Designing a minibinder against the bacterial isomerase YddE

A tyrosine, the last of three in a row, ends the chain of the bacterial isomerase YddE and marks one end of the site considered here. YddE is the target, and the binder is a miniprotein of 63 residues. None of these designs has been made or tested, so every structure and every effect on binding is a prediction.

Target sequence: MKICLELPVEIIDAGLHTLIVPLNSIQKLLSVYPNESGLKDFCLENTIDIILIFSMNAVDKNNIAHTRVFAPKYGYLEDPATGSGDSAFGYYMLKHGLWDGSLCSIEQGGDNRVFNIIKLQFQDNVLLFGGKATIRIDGVYYY

Starting binder: MSALRITLYEFDQPDGVRRYALVIEPAEQEDEFLRRQREAVRENDGDLLLPALPPGGYRVIFF

Co-folded model of the target and the binder:
């Protein structure tokens, strides 16, 4: 795995300690296949909850970046969509001048030919994430 | 009587895996941001956008 030397590797906490790792090519990003037990040991030893790798050279040019999230501590080698990880990545992009905080789209996933789309926006000093959604329940719980 | 307003959202995800956001707030203290998000989703007038670290007295749980 080849790390982009112009952007730093760093940990950002937006609910989970997220190690953010830049890569210099989308092809290398999509081909990463980490050893799960080795990655789990690394995360436990370094107090890291999840690892997010990314490239600003997304597969779809309408998306600002492509991400992959690994969560070996939680029994998954790869997480297809992660609110805390993508939020941490949003803060990373703001910090390093990669994004102005306007509504953007991120593609997430690896070997899967169908990528999930995550929307981010920075508004009123709050980082927001989400996407197209439908209300299934809207009610009041009395207790 | 105490009450919670509960909203469950289902995300439209291309990979077919169902993803949800559960939002819980005191029913008598409606947050204006949450109200606007519910309205936008109901009217199909934009994406649901929620903070992973809410600044107010509500909780957001993604699963």
């Amino acid at each position: 795995m080849k790390i982009c030397l112009e952007l730093p590797v760093e940990i950002i906490d937006a609910g989970l300690h997220t190690l953010i790792v830049p890569l210099n090519s989308i092809q290398k990003l999509l081909s990463v296949y980490p050893n799960e037990s080795g990655l789990k040991d690394f995360c436990l030893e370094n107090t890291i909850d999840i690892i997010l790798i990314f490239s600003m050279n997304a597969v779809d040019k309408n998306n600002i970046a492509h991400t992959r999230v690994f969560a070996p501590k939680y029994g998954y080698l790869e997480d297809p969509a992660t609110g805390s990880g993508d939020s941490a990545f949003g803060y990373y992009m703001l910090k390093h001048g990669l994004w102005d905080g306007s509504l953007c789209s991120i593609e997430q996933g690896g070997d899967n030919r169908v990528f999930n789309i995550i929307k981010l926006q920075f508004q009123d000093n709050v980082l927001l994430f989400g996407g197209k959604a439908t209300i299934r329940i809207d009610g009041v719980y009395y207790y | 009587m105490s009450a919670l307003r509960i909203t469950l959202y289902e995300f439209d995800q291309p990979d077919g895996v169902r993803r949800y956001a559960l939002v819980i707030e005191p029913a008598e203290q409606e947050d204006e941001f949450l109200r606007r998000q519910r309205e936008a989703v109901r009217e199909n007038d934009g994406d649901l956008l929620l903070p992973a670290l809410p600044p107010g007295g509500y909780r957001v749980i993604f699963f």

The binder's first strand pairs, through backbone hydrogen bonds, with the target segment from Lys132 to Tyr143, and its third strand pairs with target Phe129 and Gly131. Hydrophobic packing and salt bridges accompany both pairings. Each variant carries mutations in the binder and is compared with the template, the best design so far, which at first is the starting binder.

Ala3→Glu + Ile6→Arg is predicted to be neutral. Glu3 rests on target Tyr142 as alanine does. Arg6 keeps the backbone hydrogen bond to target Gly139 but gives up isoleucine's packing on Tyr141. Elsewhere, binder Ser2 loses its backbone bond to target Tyr143, while binder Ala27 gains contact with target Val140.

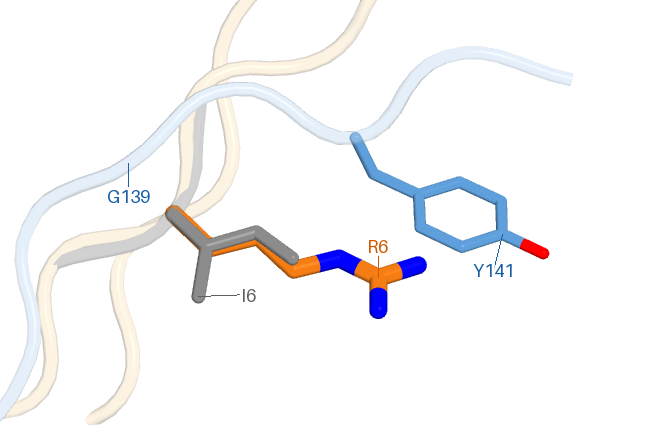
Ile6→Arg beside target Gly139 and Tyr141, with the old side chain gray, the new one orange and target residues blue. The close-ups each come from a single predicted structure, whose polar contacts are dashed; the text follows the consensus of the predictions, so the two can differ.

Leu53→Asp leaves predicted binding about the same. The leucine, in a binder loop, lies against target Ala14, whereas aspartate finds no lasting partner. This small hydrophobic contact appears dispensable.

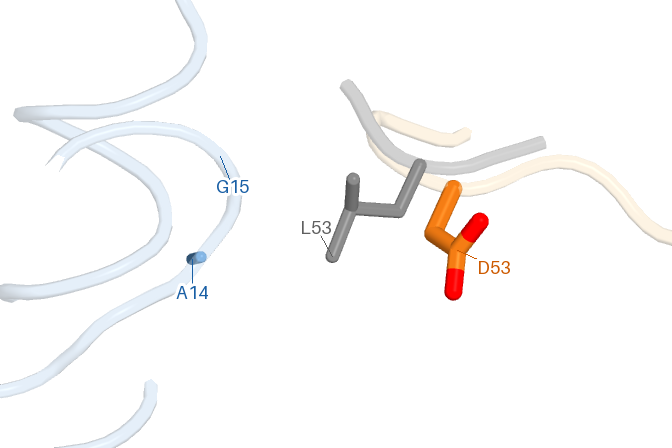
Leu53→Asp near target Ala14 and Gly15.

For Leu4→Val + Leu53→Ala, the prediction is also neutral. In the first strand, Val4 retains the backbone bond to target Tyr141, and its side chain packs on that tyrosine instead of Tyr143. One aromatic neighbor may simply stand in for another. Ala53 loses touch with target Ala14.

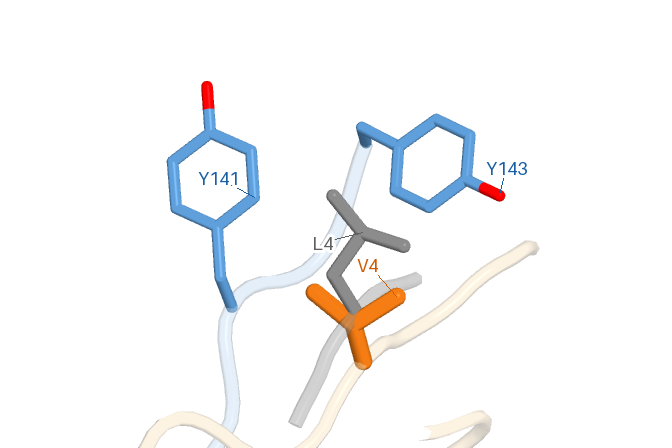
Leu4→Val with target Tyr141 and Tyr143.

Arg5→Asn + Pro55→Glu is predicted to bind about as tightly as the template. The short, uncharged Asn5 loses arginine's salt bridge to target Asp138 and only grazes Gly139 and Val140. In the binder loop, Glu55 gives up the proline's faint contact with target Val126.

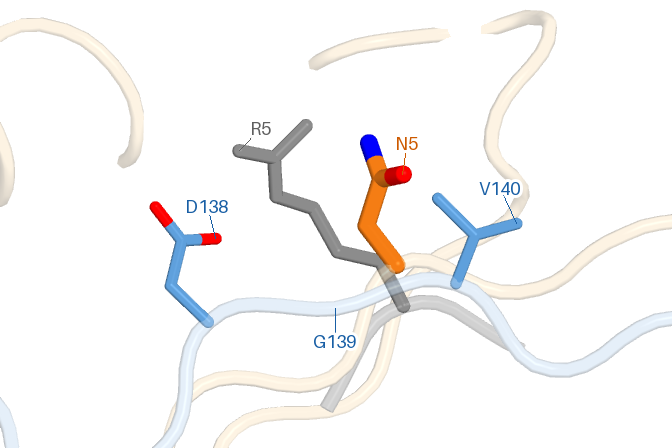
Arg5→Asn with target Asp138, Gly139 and Val140.

Arg5→Asn alone is likewise predicted to be neutral. The salt bridge again disappears, and binder Leu4 adds packing on target Tyr141. Binder Arg42 also pairs with target Asp138 in the template, which may make Arg5 redundant. No mutation so far is carried forward.

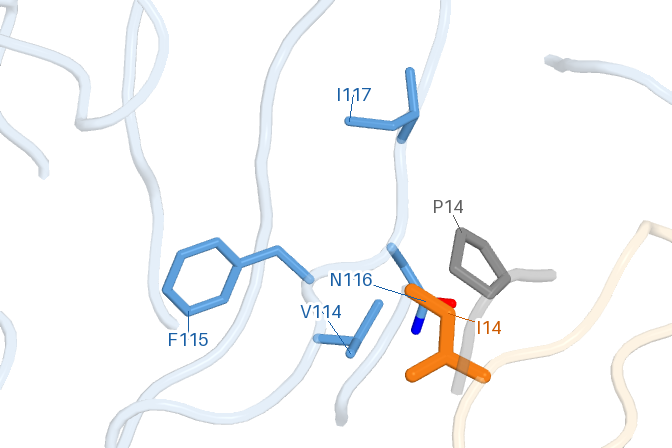
The single mutation Arg5→Asn near target Asp138, Gly139 and Val140.

Pro14→Ile makes little predicted difference. The proline, in the loop after the first strand, only skims the target from Val114 to Ile117, while isoleucine settles against Val114, Phe115 and Asn116. Added contact does not by itself guarantee a better design.

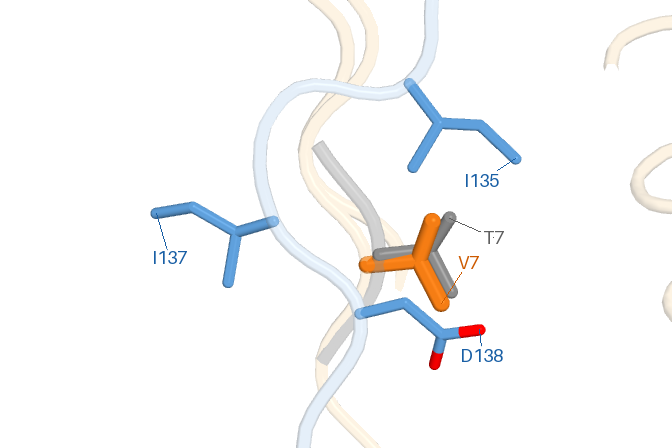
Pro14→Ile beside target Val114, Phe115, Asn116 and Ile117.

With Thr7→Val, the predicted effect is neutral. Valine has nearly the shape of threonine, with a methyl in place of the hydroxyl, and both suit a strand. It preserves the packing on target Ile135 and also meets Asp138, while binder Leu53 loses its contact with target Ala14.

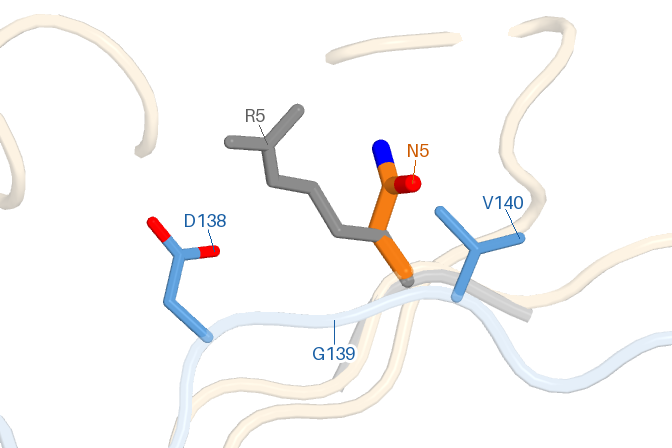
Thr7→Val with target Ile135, Ile137 and Asp138.

Gln13→Phe is predicted to be beneficial. At the end of the first strand, glutamine scarcely reaches target Asn116, but phenylalanine packs against target Ala81, Asn116 and Ile118. The likely reason is that the ring covers a largely nonpolar patch that the polar amide leaves unused. Nearby, binder Asp12 gains contacts with target Ala133 and Thr134, and binder Val17 with target Pro80, although binder Tyr9 leaves target Ala133. This variant becomes the template.

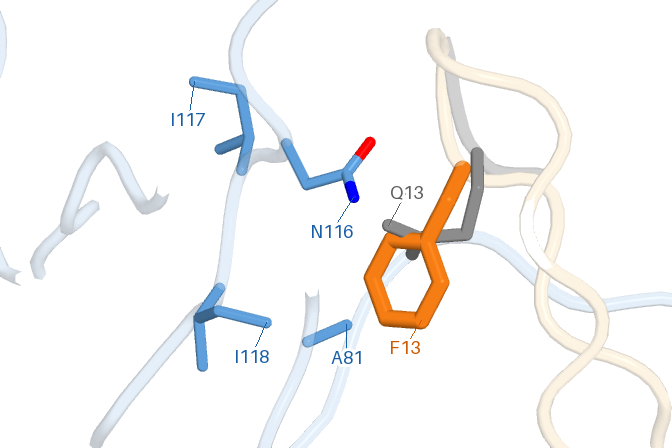
Gln13→Phe with target Ala81, Asn116, Ile117 and Ile118.

Leu48→Phe + Leu53→Ala is predicted to bind more weakly than the new template. In the third strand, Phe48 keeps leucine's backbone bond to target Gly131 and its packing on Ala133. Binder Tyr9 replaces binder Phe11 against that alanine, and Ala53 loses target Ala14. Since position 53 has tolerated change before, crowding by the larger ring at 48 is a plausible cause, though the pair does not separate the two effects.

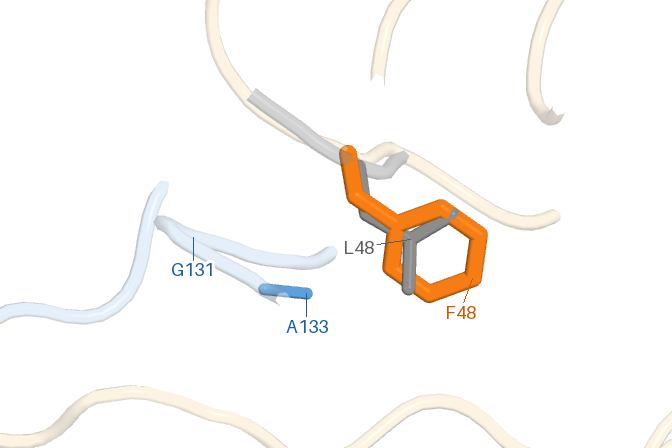
Leu48→Phe beside target Gly131 and Ala133.

Leu49→Met is neutral in the prediction. Both third-strand side chains lie on target Lys119, Leu128 and Phe129, and the flexible methionine trades target Leu103 for Leu120 and Gly130. Binder Pro14 and Asp15 each lose a contact with target Asn116. Either hydrophobic residue seems to serve at 49.

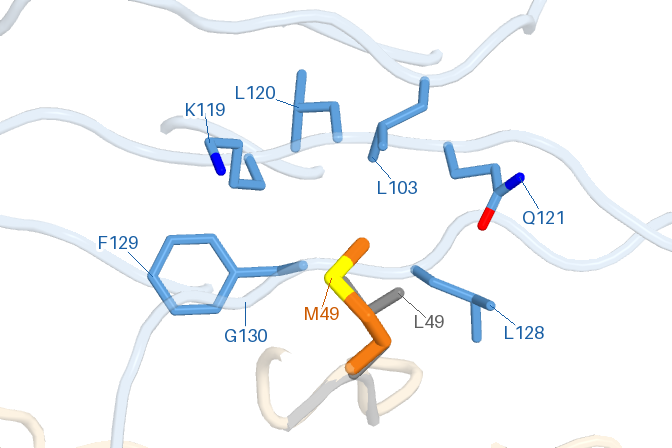
Leu49→Met among target Leu103, Lys119, Leu120, Gln121, Leu128, Phe129 and Gly130.

Pro14→Val + Leu48→Glu is predicted to be deleterious. Val14 exchanges proline's packing on target Asn116 for a hydrogen bond from its backbone, and touches target Val114. Glu48 loses both the backbone bond to target Gly131 and the packing on Ala133, and binder Asp12 sheds contacts with target Lys132 to Thr134. A charge in this nonpolar spot probably disturbs the strand pairing, but Val14 may contribute too.

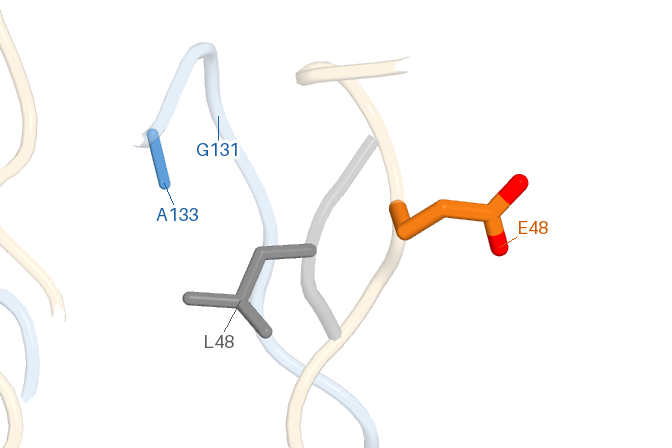
Leu48→Glu beside target Gly131 and Ala133.

Leu48→Thr + Leu53→His has no clear effect on predicted binding. Threonine, compact and at home in strands, preserves leucine's contacts with target Gly131 and Ala133. His53 stays on target Ala14 and adds packing and a hydrogen bond with target Tyr91, while binder Asp12 loses its backbone bond to target Lys132. Gains and losses may cancel.

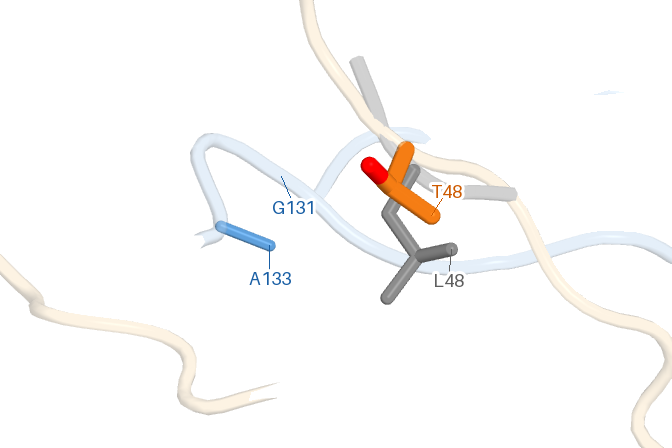
Leu48→Thr beside target Gly131 and Ala133.

Asn44→Gly is predicted to be neutral. This loop asparagine only brushes target Lys132, and glycine makes no steady contact, so there seems little to lose.

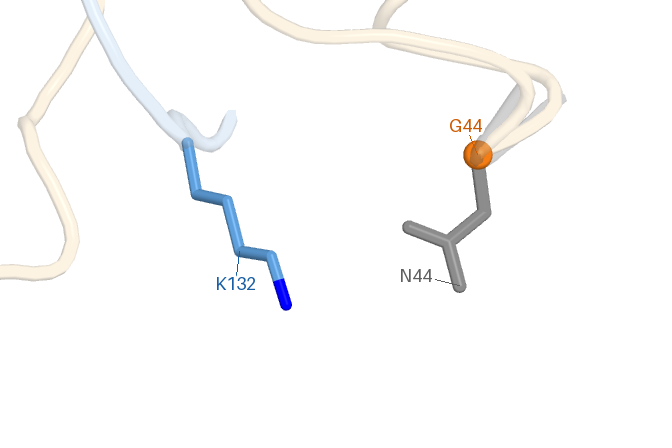
Asn44→Gly near target Lys132.

After Asp15→Tyr, predicted binding is much as before. The tyrosine spreads from its loop over target Val114, Phe115 and Asn116 and keeps the backbone hydrogen bond to Asn116, but aspartate's side-chain bond is lost. Binder Asp12 also lets go of target Ala133 and Thr134. As at position 14, covering this part of the target brings no net gain.

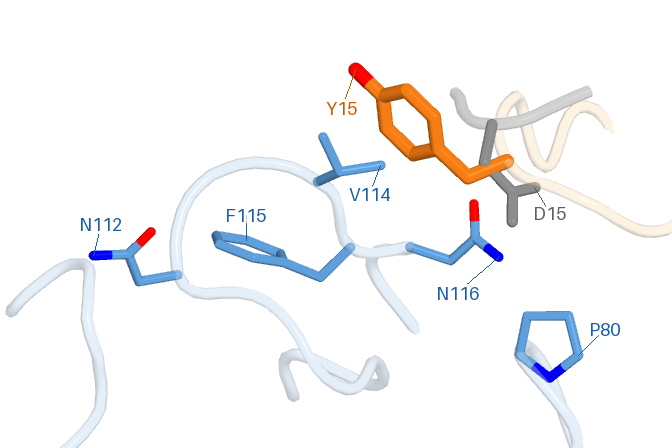
Asp15→Tyr with target Pro80, Asn112, Val114, Phe115 and Asn116.

The prediction for Leu53→Arg is neutral. Arginine still lies on target Ala14 and adds a salt bridge to target Asp13. Such pairs often yield little, because both charges must give up favorable contact with water, and that may apply here. The template still carries only Gln13→Phe.

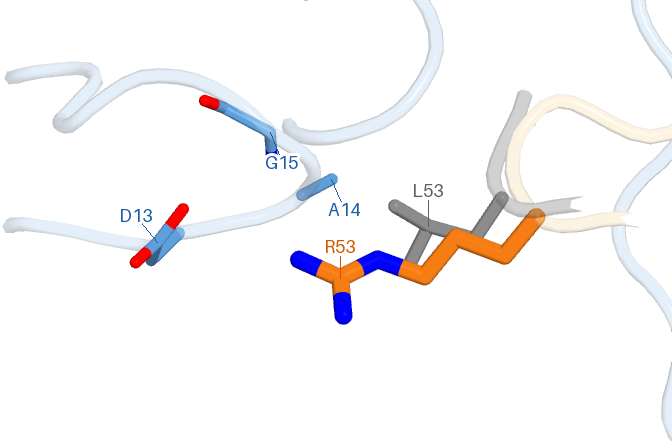
Leu53→Arg near target Asp13, Ala14 and Gly15.

Asp12→Glu + Phe62→Tyr is predicted to bind more tightly, and both mutations are kept. Asp12 has a backbone bond to target Lys132, packing on Lys132 and Ala133, and a hydrogen bond to Thr134, whereas Glu12 merely grazes Lys132. In the fourth strand, Tyr62 rests on target Phe129 just as phenylalanine does. Binder Leu49 gains packing on target Gln121 and Gly130. These contacts do not readily explain the improvement, and neither mutation can be credited alone.

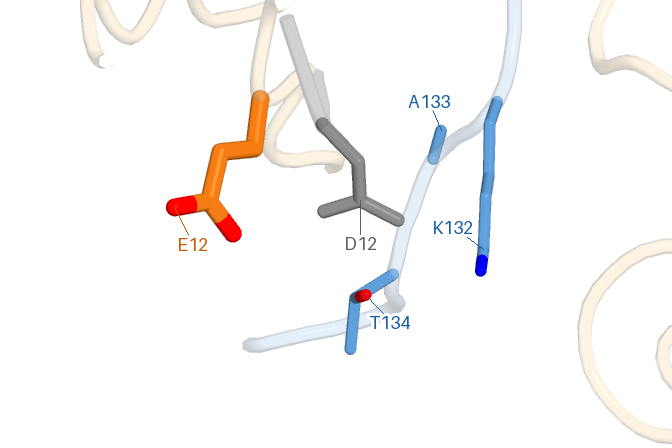
Asp12→Glu with target Lys132, Ala133 and Thr134.

The best design overall carries Asp12→Glu + Gln13→Phe + Phe62→Tyr. It is predicted to bind far more tightly than the starting binder, and its interface is modelled with confidence.

Final binder: MSALRITLYEFEFPDGVRRYALVIEPAEQEDEFLRRQREAVRENDGDLLLPALPPGGYRVIYF

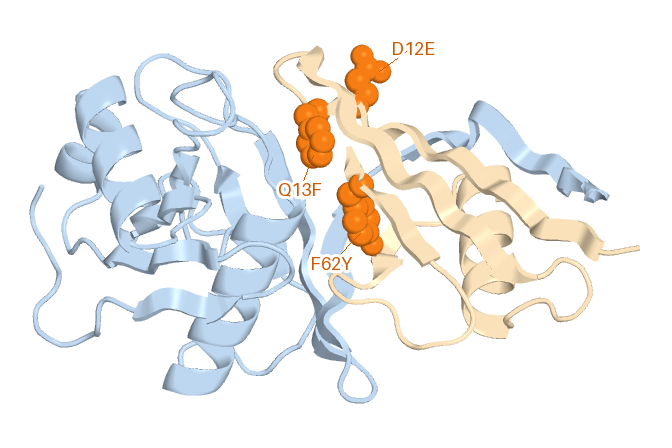
The final complex, with the target pale blue, the binder pale orange and the side chains that differ from the start as orange spheres.

For this target, the predictions favor a binder built on strand pairing. Binder positions 2, 4, 6, 8 and 10 bond to the backbone of the target's terminal strand, and positions 48, 50 and 52 to target Gly131, Phe129 and Leu127. Nonpolar side chains support this framework, with binder Leu8 on target Ile137, binder Phe11 over target Gly130 and Gly131, and leucine or methionine at 49 on target Leu128 and Phe129. Binder Glu10, Arg42 and Asp47 form salt bridges with target Arg136, Asp138 and Lys119, respectively, although no variant tests their worth.

The clearest preference is for phenylalanine at binder position 13, against target Ala81 and Ile118. Glutamate at 12 and tyrosine at 62 are favored when introduced together. Position 48 appears to want an uncharged side chain of modest size, such as leucine or threonine. A bulky ring or a negative charge there is best avoided, with the caution that each appears only alongside another mutation. Extra packing at binder positions 14 and 15, or a new salt bridge from 53, is predicted to add little.